# Reading an antibody interface with ribosomal protein S28e

The starting design is an antibody Fv, made of heavy-chain (HC) and light-chain (LC) variable domains, modelled against the strands and loops of 30S ribosomal protein S28e from the DPANN group. All structures and binding effects described here come from computation, and none is measured in a laboratory.

Target sequence: MIWSPSYRAEVLEIVGRTGMRGEATHTIVRVLDGPNAGKILRRNIVGPIRKGDIIMLRETEISAMPIEKKD

Starting design: VH: QVQLVQSGAEVKKPGASVKVSCKASGYTRRYYFLHWVRQAPGQRLEWMGWIIVQDGVKRYSQKFQDRVTITRDTSTTTAYMELSSLRSEDTAVYYCALDWYKTIDDLSDIWGQGTMVTVSS VL: DIVMTQSPDSLAVSLGERATINCKSSQSLLLEDIGLNSLAWYQQKPGQPPNLLIYWASKRHSGVPDRFSGSGSGTDFTLTISSLQAEDVAVYYCHQDDPLTRTFGGGTKVEIK

In silico complex, binder last:
């Protein structure tokens, strides 16, 4: 029972690629459910995503410290 | 092209309940936040809560959570706000409003016409 | 909860002159995660619902004339109407957008002097 909790979020903006091989996407999302519903966050998301997608974020990803802009 | 149309004005006695409807027409966005906001005569706007009409996820303001119930009917794209145990202080115009972002810099913000609820003995 | 305080309560300005409305929040509205302030300005005319003018503190909503501008960050925000027009007579509200505790300022009534 370690798979929860995860929450839906809508991808609002793709800011850029990140990671050593560009495998993650620097993304702005709006959380759609759970205790953080309505919040807009900036997170690195691994995998193919596009603006407008509904994705699943783990509670730990939602609660993580903000990502700083760096090279 | 998106419109929010609310039910008509109501007159209620103290202690009764009122249920106001808000129908979205011309709008098919899959996920949007529909808010309920009221304004007593000459007073500031007060947020009461929101619902995502598509799936029923909702949040109430702390002030109203004991008396307000927000619901929806996806088949008619209609949201409802029911306020119970009415008092004269609940006399106000009740608005529904819809917001969603197309992008971080492109916000849609649309308001219904308002529903006057008068609570008097 | 976040308290929103507007000043002045009312303001009379001659046509074509500048109107300035201030809004102060009891807590910072800067969302450090995205670098934007969760502050909006609404215009409301008698008998009408509110109409969004500015969001993210300084971003004009679609269709809003350039004479409306928003500024400020953190706890102190300003709405400026650079050249007041007759149709700008209204009450203006600031609004903070926190999903749990959304609140509006007390409003500023703008009239023609």
């Amino acid at each position: 029972m370690i798979w929860s909790p995860s929450y839906r979020a809508e991808v609002l903006e793709i800011v850029g690629r990140t990671g050593m091989r560009g495998e993650a996407t620097h993304t702005i999302v709006r959380v759609l459910d759970g205790p953080n519903a309505g919040k807009i966050l900036r997170r690195n998301i691994v995998g193919p995503i596009r603006k407008g997608d509904i994705i699943m974020l783990r509670e730990t990803e939602i609660s993580a410290m903000p990502i700083e802009k760096k090279d | 092209q998106v419109q929010l149309v609310q039910s008509g004005a109501e007159v209620k006695k103290p202690g009764a309940s009122v249920k106001v409807s808000c129908k979205a027409s011309g709008y098919t966005r899959r996920y949007y936040f529909l808010h309920w906001v009221r304004q007593a005569p000459g007073q500031r706007l007060e947020w009461m809560g929101w619902i995502i009409v598509q799936d029923g996820v909702k949040r109430y303001s702390q002030k109203f959570q004991d008396r307000v119930t927000i619901t929806r009917d996806t088949s008619t794209t209609t949201a409802y706000m029911e306020l119970s145990s009415l008092r004269s202080e609940d006399t106000a115009v009740y608005y529904c409003a819809l917001d969603w972002y197309k992008t971080i810099d492109d916000l849609s913000d649309i308001w219904g016409q308002g529903t006057m609820v008068t609570v008097s003995s | 909860d976040i308290v929103m305080t507007q000043s002045p309560d009312s303001l009379a300005v001659s046509l074509g002159e500048r109107a300035t409305i201030n809004c102060k929040s009891s807590q910072s509205l800067l969302l450090e995660d995205i670098g934007l302030n969760s502050l909006a300005w609404y215009q409301q005319k008698p008998g009408q619902p509110p109409n969004l003018l500015i969001y993210w503190a300084s971003k004009r909503h679609s269709g809003v004339p350039d004479r409306f501008s928003g500024s400020g960050s953190g706890t102190d925000f300003t709405l400026t109407i650079s050249s007041l027009q007759a149709e700008d007579v209204a009450v203006y509200y600031c609004h903070q957008d926190d999903p749990l505790t959304r609140t509006f300022g007390g409003g500023t009534k703008v009239e023609i002097k």

Numbering runs sequentially along each chain. Binder residues carry HC or LC, and all others belong to the target.

HC Tyr31, Phe33 and Ile52 gather around the target's Leu32, while HC Tyr101 and Ile104 join LC Ile34 and Trp56 around Ile40. HC Trp50 rests on Ala37, HC Val57 on Asp33, and LC Pro99 on Gly38 and Lys39. Salt bridges link HC Asp55 to Arg8, HC Asp99 to Arg30, and LC Asp33 to Arg43. Each trial modifies the current lead, initially this design, and is compared with it.

## Trial 1

What happens on changing HC phenylalanine 33 to leucine? The change is predicted to be severely damaging, and it is dropped. The original ring, in CDR-H1, lies against the target's Arg30, Leu32 and Gly38, whereas the variant cannot be placed reliably. Leucine is still hydrophobic, so the loss suggests that a broad, flat face matters here.

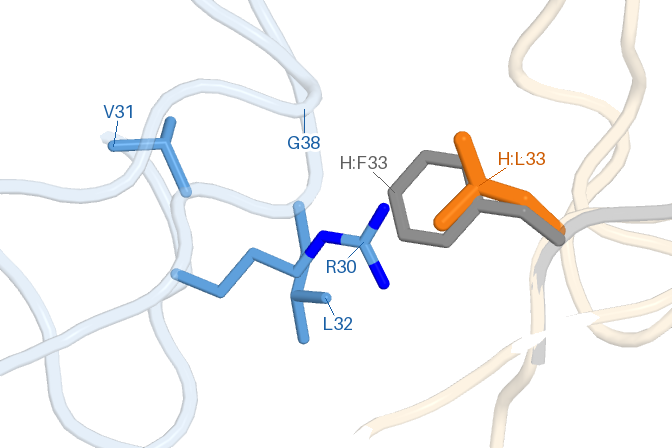
HC phenylalanine 33 to leucine, laid onto the earlier pose near target Arg30, Leu32 and Gly38, with the old side chain gray, the new one orange and target residues blue. In every panel, a dashed line is a polar contact in that particular model; some don't hold up in repeat predictions, and the text doesn't count them.

## Trial 2

How does the design fare with HC tyrosine 31 to phenylalanine, HC phenylalanine 33 to leucine and HC aspartate 55 to glutamate together? It is inferior by the score, so the current lead stays. HC Tyr31 packs against the target's Arg8, Leu32 and Ile54 and hydrogen-bonds to Arg8. Phenylalanine lacks its hydroxyl, and glutamate lengthens the acid that pairs with the same arginine. The new pose is uncertain, and because the leucine is already harmful alone, the other changes cannot be judged separately.

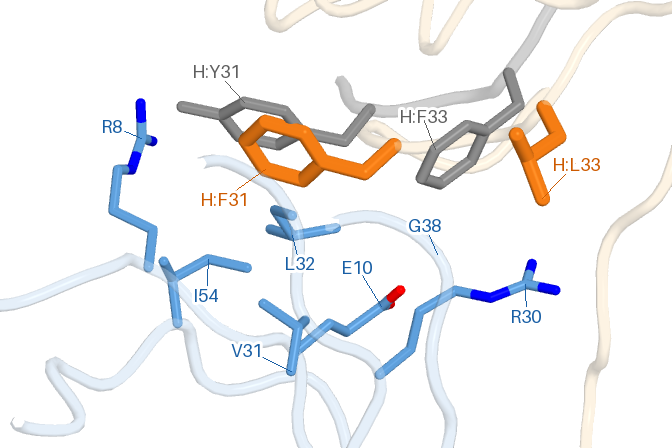
HC tyrosine 31 to phenylalanine and HC phenylalanine 33 to leucine, with target Arg8, Arg30, Leu32 and Ile54.

## Trial 3

What follows from combining HC arginine 59 to glutamate, HC tyrosine 101 to proline and LC proline 99 to glutamine? The set is predicted to destabilize the complex greatly and is discarded. In the current lead, HC Arg59 donates a hydrogen bond to the backbone of Gly34, HC Tyr101 covers Leu12, Arg30 and Ile40, and LC Pro99 meets Gly38 and Lys39. Glutamate cannot donate that bond, and proline has little of tyrosine's reach. No dependable pose emerges, and no single change can be blamed.

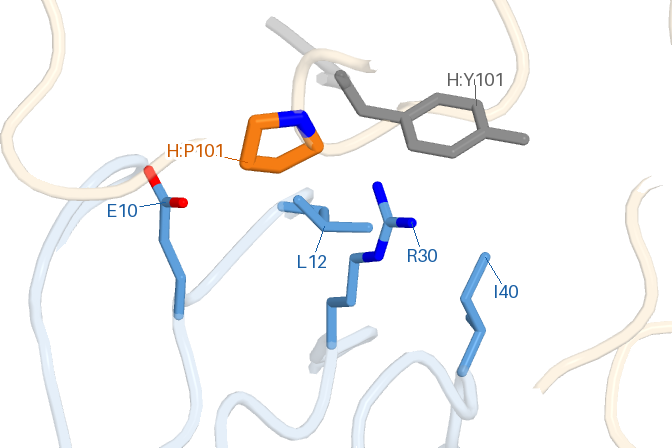
HC tyrosine 101 to proline, with target Glu10, Leu12, Arg30 and Ile40.

## Trial 4

What is the effect of HC threonine 103 to leucine? The variant is far inferior by the score and is set aside. This CDR-H3 threonine only grazes the target's Leu12, Glu13 and Lys51, yet with leucine the binding arrangement becomes unclear. Such light contacts do not explain so large a loss. Perhaps a bigger, nonpolar side chain crowds this partly charged edge or disturbs the loop.

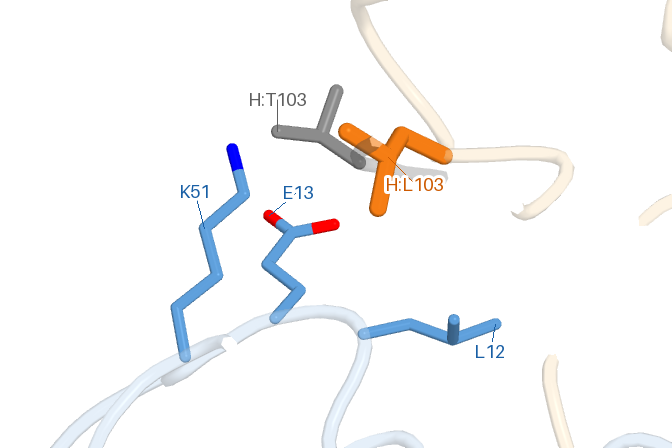
HC threonine 103 to leucine, beside target Leu12, Glu13 and Lys51.

## Trial 5

What comes of HC phenylalanine 33 to valine? It is predicted to be highly damaging, leaving the current lead in place. Valine is short and branches close to the backbone, so it probably cannot span the target's Arg30, Leu32 and Gly38 as the ring does. Its own contacts are unknown, since the model finds no convincing pose.

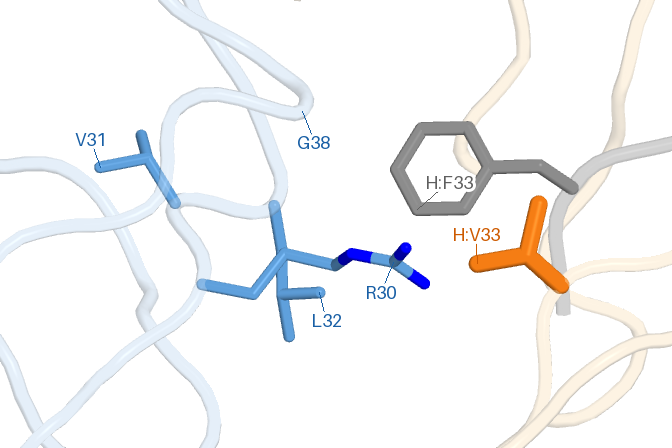
HC phenylalanine 33 to valine, with target Arg30, Val31, Leu32 and Gly38.

## Trial 6

How does the complex respond to HC lysine 102 to arginine? The change is predicted to be tolerated, with no clear gain, and is not kept. Both side chains merely brush the target's Leu12 and Lys51. Exchanging one long, positive residue for another at the fringe of the interface seems to alter little.

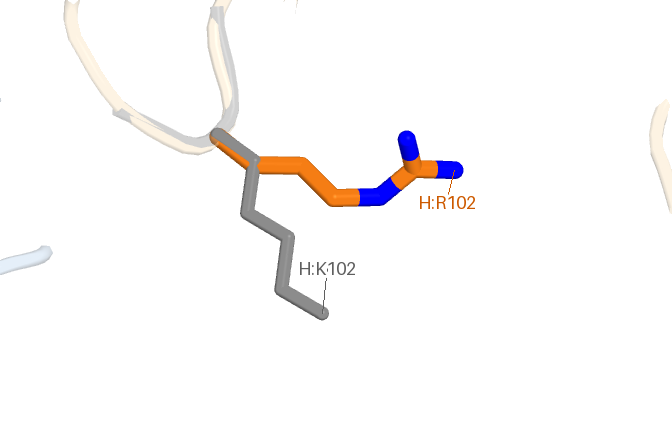
HC lysine 102 to arginine, with no target residue near enough to be drawn.

## Trial 7

Where does HC aspartate 99 to glycine lead? It is predicted to destabilize the complex sharply and goes no further. The aspartate forms a salt bridge from CDR-H3 to the target's Arg30, which also lies close to the positive LC Arg102. Glycine removes the balancing charge and may loosen the loop as well. Either effect could explain why the variant has no trustworthy pose.

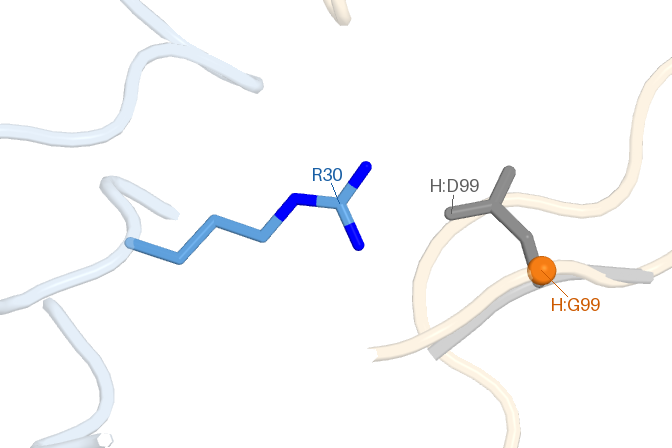
HC aspartate 99 to glycine, laid onto the earlier pose beside target Arg30.

## Trial 8

What about HC phenylalanine 33 to lysine? By the score it is much inferior, and the phenylalanine stays. Lysine trades the ring over Arg30, Leu32 and Gly38 for a flexible chain with a positive tip. The pose is unresolved, but lost packing is a likely cause, perhaps compounded by repulsion from the target's Arg30.

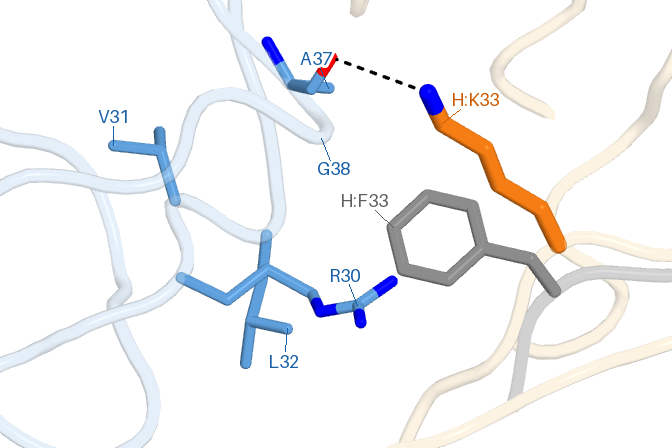
HC phenylalanine 33 to lysine, near target Arg30, Leu32, Ala37 and Gly38.

## Trial 9

What does HC arginine 30 to glycine do? It is predicted to be tolerated, about level with the current lead, and is not adopted. This CDR-H1 arginine has no consistent target contact, and the glycine just skims Glu10. Elsewhere, HC Tyr31 loses its hydrogen bond to Arg8, HC Phe33 its packing against Leu32, and LC Asp33 its hydrogen bond to the backbone of Arg42. Some individual contacts can apparently lapse at little predicted cost.

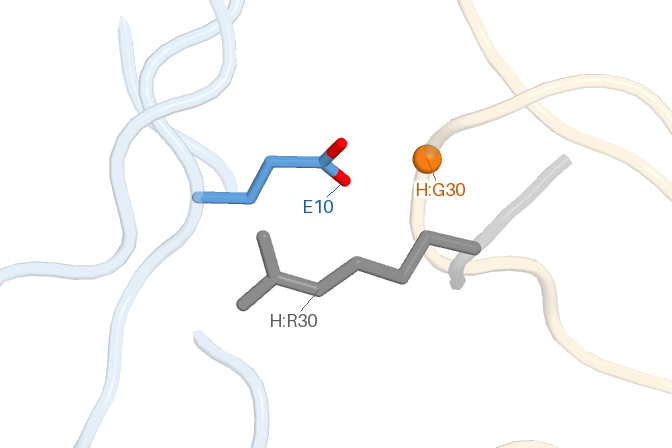
HC arginine 30 to glycine, with the old binder laid onto the new pose near target Glu10.

## Trial 10

How does LC aspartate 33 to valine turn out? The prediction is that it is very damaging, so it is left behind. This CDR-L1 aspartate rests against the target's Arg42, makes backbone-mediated hydrogen bonds with it, and forms a salt bridge with Arg43. Valine offers neither charge nor side-chain hydrogen bonding to this basic patch, which plausibly explains why the variant cannot be positioned with confidence.

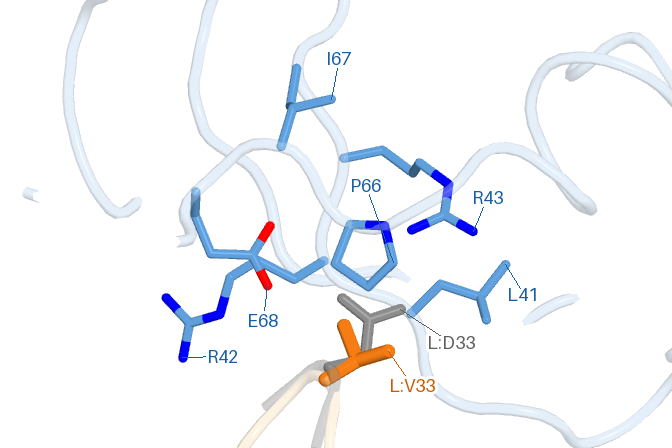
LC aspartate 33 to valine, with target Leu41, Arg42, Arg43 and Pro66.

## Trial 11

And what of LC aspartate 33 to tryptophan? This is predicted to destabilize the complex heavily and is also dropped. Aromatic rings can stack against arginines, but no reliable pose supports that here. Taken with valine, the result suggests that neither a small nor a large uncharged surface replaces the aspartate's pairing with Arg42 and Arg43.

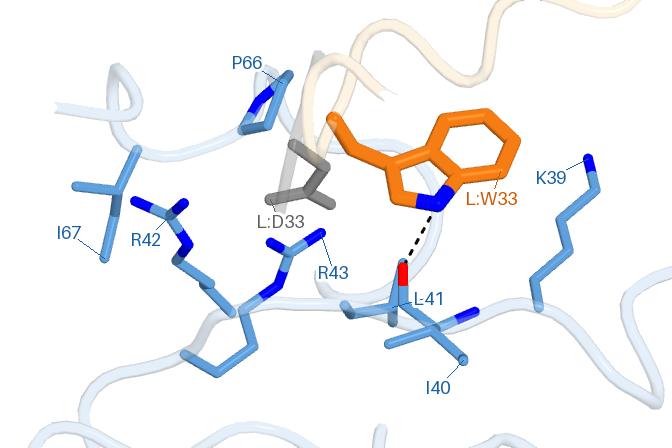
LC aspartate 33 to tryptophan, among target Ile40, Arg42, Arg43 and Pro66.

## Trial 12

What results from HC phenylalanine 33 to histidine, LC aspartate 33 to glutamate and LC proline 99 to glutamate? The combination is markedly inferior by the score and is not retained. Histidine puts a smaller, polar ring at the site over Arg30 and Leu32. One glutamate lengthens the acid facing Arg43, and the other adds charge where proline meets Gly38 and Lys39. With the pose in doubt and the changes bundled, this does not show whether any would be acceptable alone.

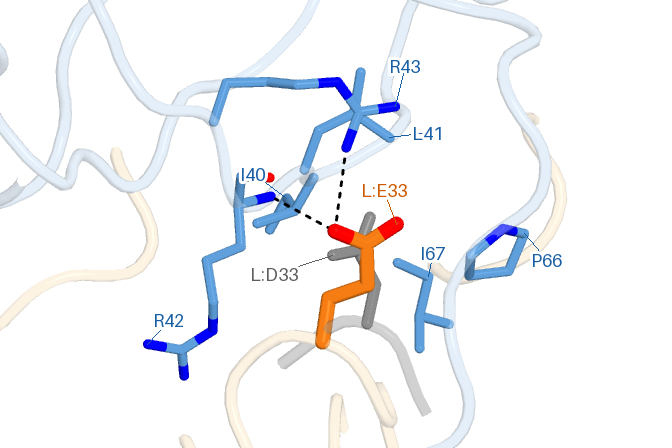
LC aspartate 33 to glutamate, near target Leu41, Arg42, Arg43 and Pro66.

## Trial 13

What is the outcome of HC valine 57 to arginine? It is predicted to be damaging, and the current lead holds. The valine, in CDR-H2, packs against the target's Asp33. An arginine might seem a natural partner for that acid, but the model yields no firm pose to support a salt bridge. The long side chain may fit poorly, or its charge may be unwelcome near the target's Arg8.

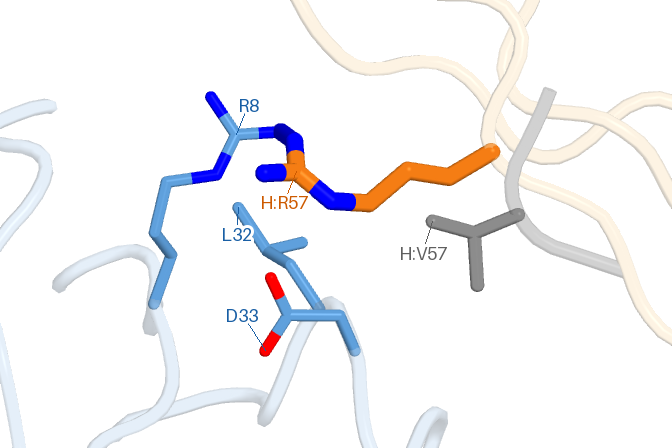
HC valine 57 to arginine, with target Arg8, Leu32 and Asp33.

## Trial 14

How does LC proline 99 to histidine compare? It is predicted to be tolerated without real benefit, so it is not carried forward. Histidine keeps this CDR-L3 position's packing against Gly38 and Lys39, reaches Ile40, and hydrogen-bonds to the backbone of Gly38. HC Arg59 also gains hydrogen bonds to the backbone of Pro35 and Ala37, and LC Leu100 settles against Lys39. A richer set of contacts does not guarantee stronger predicted binding.

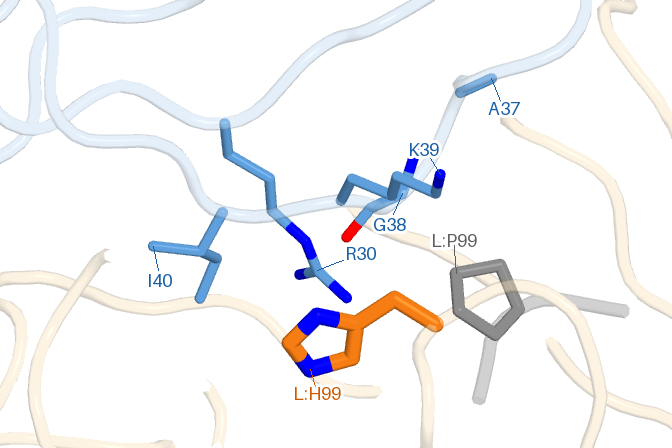
LC proline 99 to histidine, beside target Ala37, Gly38, Lys39 and Ile40.

## Trial 15

What happens with HC phenylalanine 33 to serine? A large destabilization of the complex is predicted, and the change is discarded. Small, polar serine can supply little of the ring's coverage of Arg30, Leu32 and Gly38, and the pose is again indeterminate. Leucine, valine, lysine and serine differ widely, so their shared lack of an aromatic face is the simplest explanation.

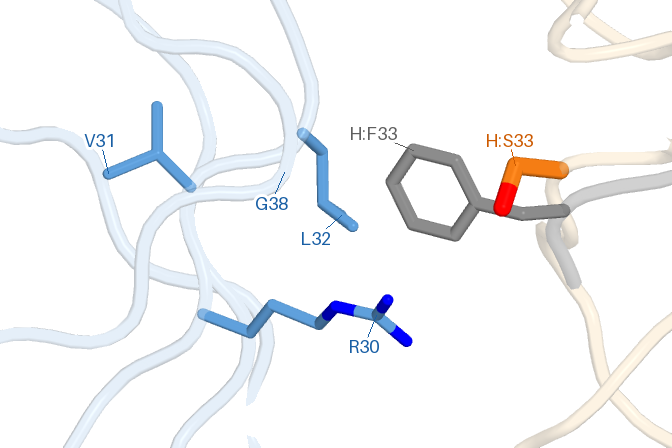
HC phenylalanine 33 to serine, laid onto the earlier pose near target Arg30, Leu32 and Gly38.

## Trial 16

What follows from LC proline 99 to glycine? The change is predicted to be advantageous, and this variant becomes the current lead. Where proline presses on Gly38 and Lys39, glycine only lightly meets them and Ala37. Meanwhile, HC Arg59 gains hydrogen bonds to the backbone of Pro35 and Ala37, and LC Leu100 packs against Lys39.

Histidine brings those same neighboring contacts without an improvement, so they cannot be the whole explanation. Removing proline may let the loops settle, with glycine avoiding some cost of accommodating a side chain.

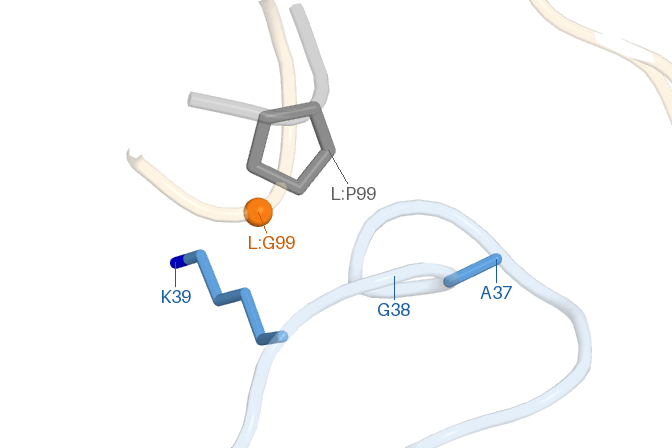
LC proline 99 to glycine, with target Ala37, Gly38 and Lys39.

## Trial 17

What does HC threonine 103 to serine bring? It is predicted to stabilize the complex and joins LC Gly99 in the current lead. The threonine by now packs against the target's Lys51, and serine does too, so the contacts leave the gain unexplained. Serine keeps the hydroxyl and sheds a methyl group. Alongside the leucine result, this suggests a preference for a small, polar residue.

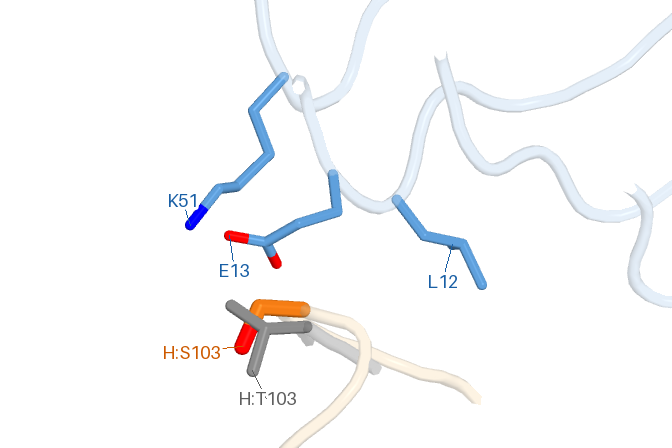
HC threonine 103 to serine, near target Leu12, Glu13 and Lys51.

## Trial 18

How do HC tyrosine 31 to proline, HC aspartate 55 to serine and LC threonine 101 to serine fare together? The variant is superior by the score, and all are kept. Going in, HC Tyr31 packs against Leu32, Ile54 and Glu68 and hydrogen-bonds to Glu68. Proline gives up Glu68, retains the hydrophobic partners and adds Glu10, perhaps also stiffening CDR-H1.

HC Ser55 only grazes Arg8, so that salt bridge is lost, and neither residue at LC position 101 makes a lasting target contact. The gain belongs to the combination, since no trial isolates its parts.

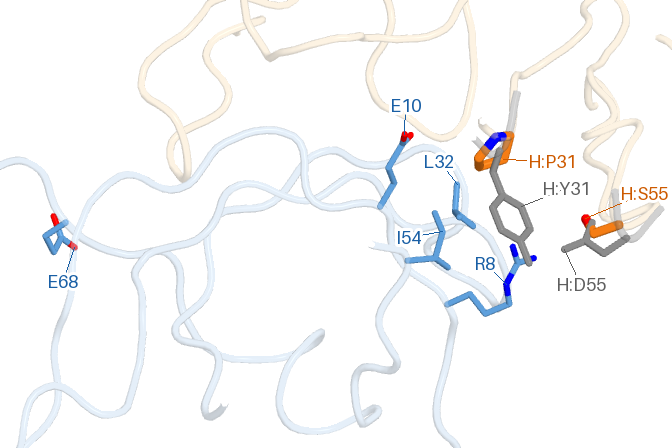
HC tyrosine 31 to proline and HC aspartate 55 to serine, with target Arg8, Glu10, Leu32, Ile54 and Glu68.

## The resulting design

The best design overall carries HC Pro31, Ser55 and Ser103 with LC Gly99 and Ser101. It is far superior to the start by the score, although its predicted interface is only moderately confident.

Final design: VH: QVQLVQSGAEVKKPGASVKVSCKASGYTRRPYFLHWVRQAPGQRLEWMGWIIVQSGVKRYSQKFQDRVTITRDTSTTTAYMELSSLRSEDTAVYYCALDWYKSIDDLSDIWGQGTMVTVSS VL: DIVMTQSPDSLAVSLGERATINCKSSQSLLLEDIGLNSLAWYQQKPGQPPNLLIYWASKRHSGVPDRFSGSGSGTDFTLTISSLQAEDVAVYYCHQDDGLSRTFGGGTKVEIK

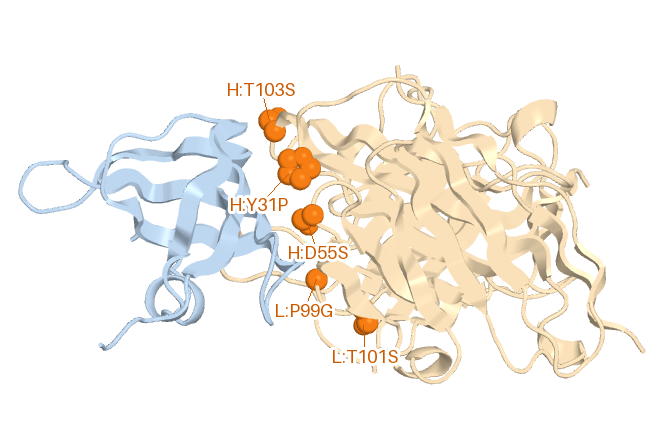
The whole final complex, with the target pale blue, the binder pale orange and side chains that differ from the start as orange spheres.

## What this target wants from a binder

The predictions favor an aromatic ring at HC Phe33, across the target's Arg30, Leu32 and Gly38, and acids at HC Asp99 and LC Asp33, paired with Arg30 and Arg43. Every replacement tried alone at these positions is predicted to be severely damaging.

Hydrophobic packing surrounds them in the final model. HC Pro31 and Ile52 meet Leu32, HC Trp50 meets Ala37, and HC Tyr101 and Ile104 with LC Ile34 and Trp56 cover Ile40. HC Arg59 hydrogen-bonds to the backbone of Pro35 and Ala37, and HC Arg30 now forms a salt bridge with Glu10. None of these is tested alone in its final setting. The salt bridge to Arg8 appears dispensable, at least in the final combination.

At the edges, the predictions favor small residues: glycine at LC position 99, serine at HC position 103, and the existing valine at HC position 57. They argue against leucine at HC position 103, arginine at HC position 57, and above all against removing the HC Phe33 ring or the acids facing the target's Arg30 and Arg43.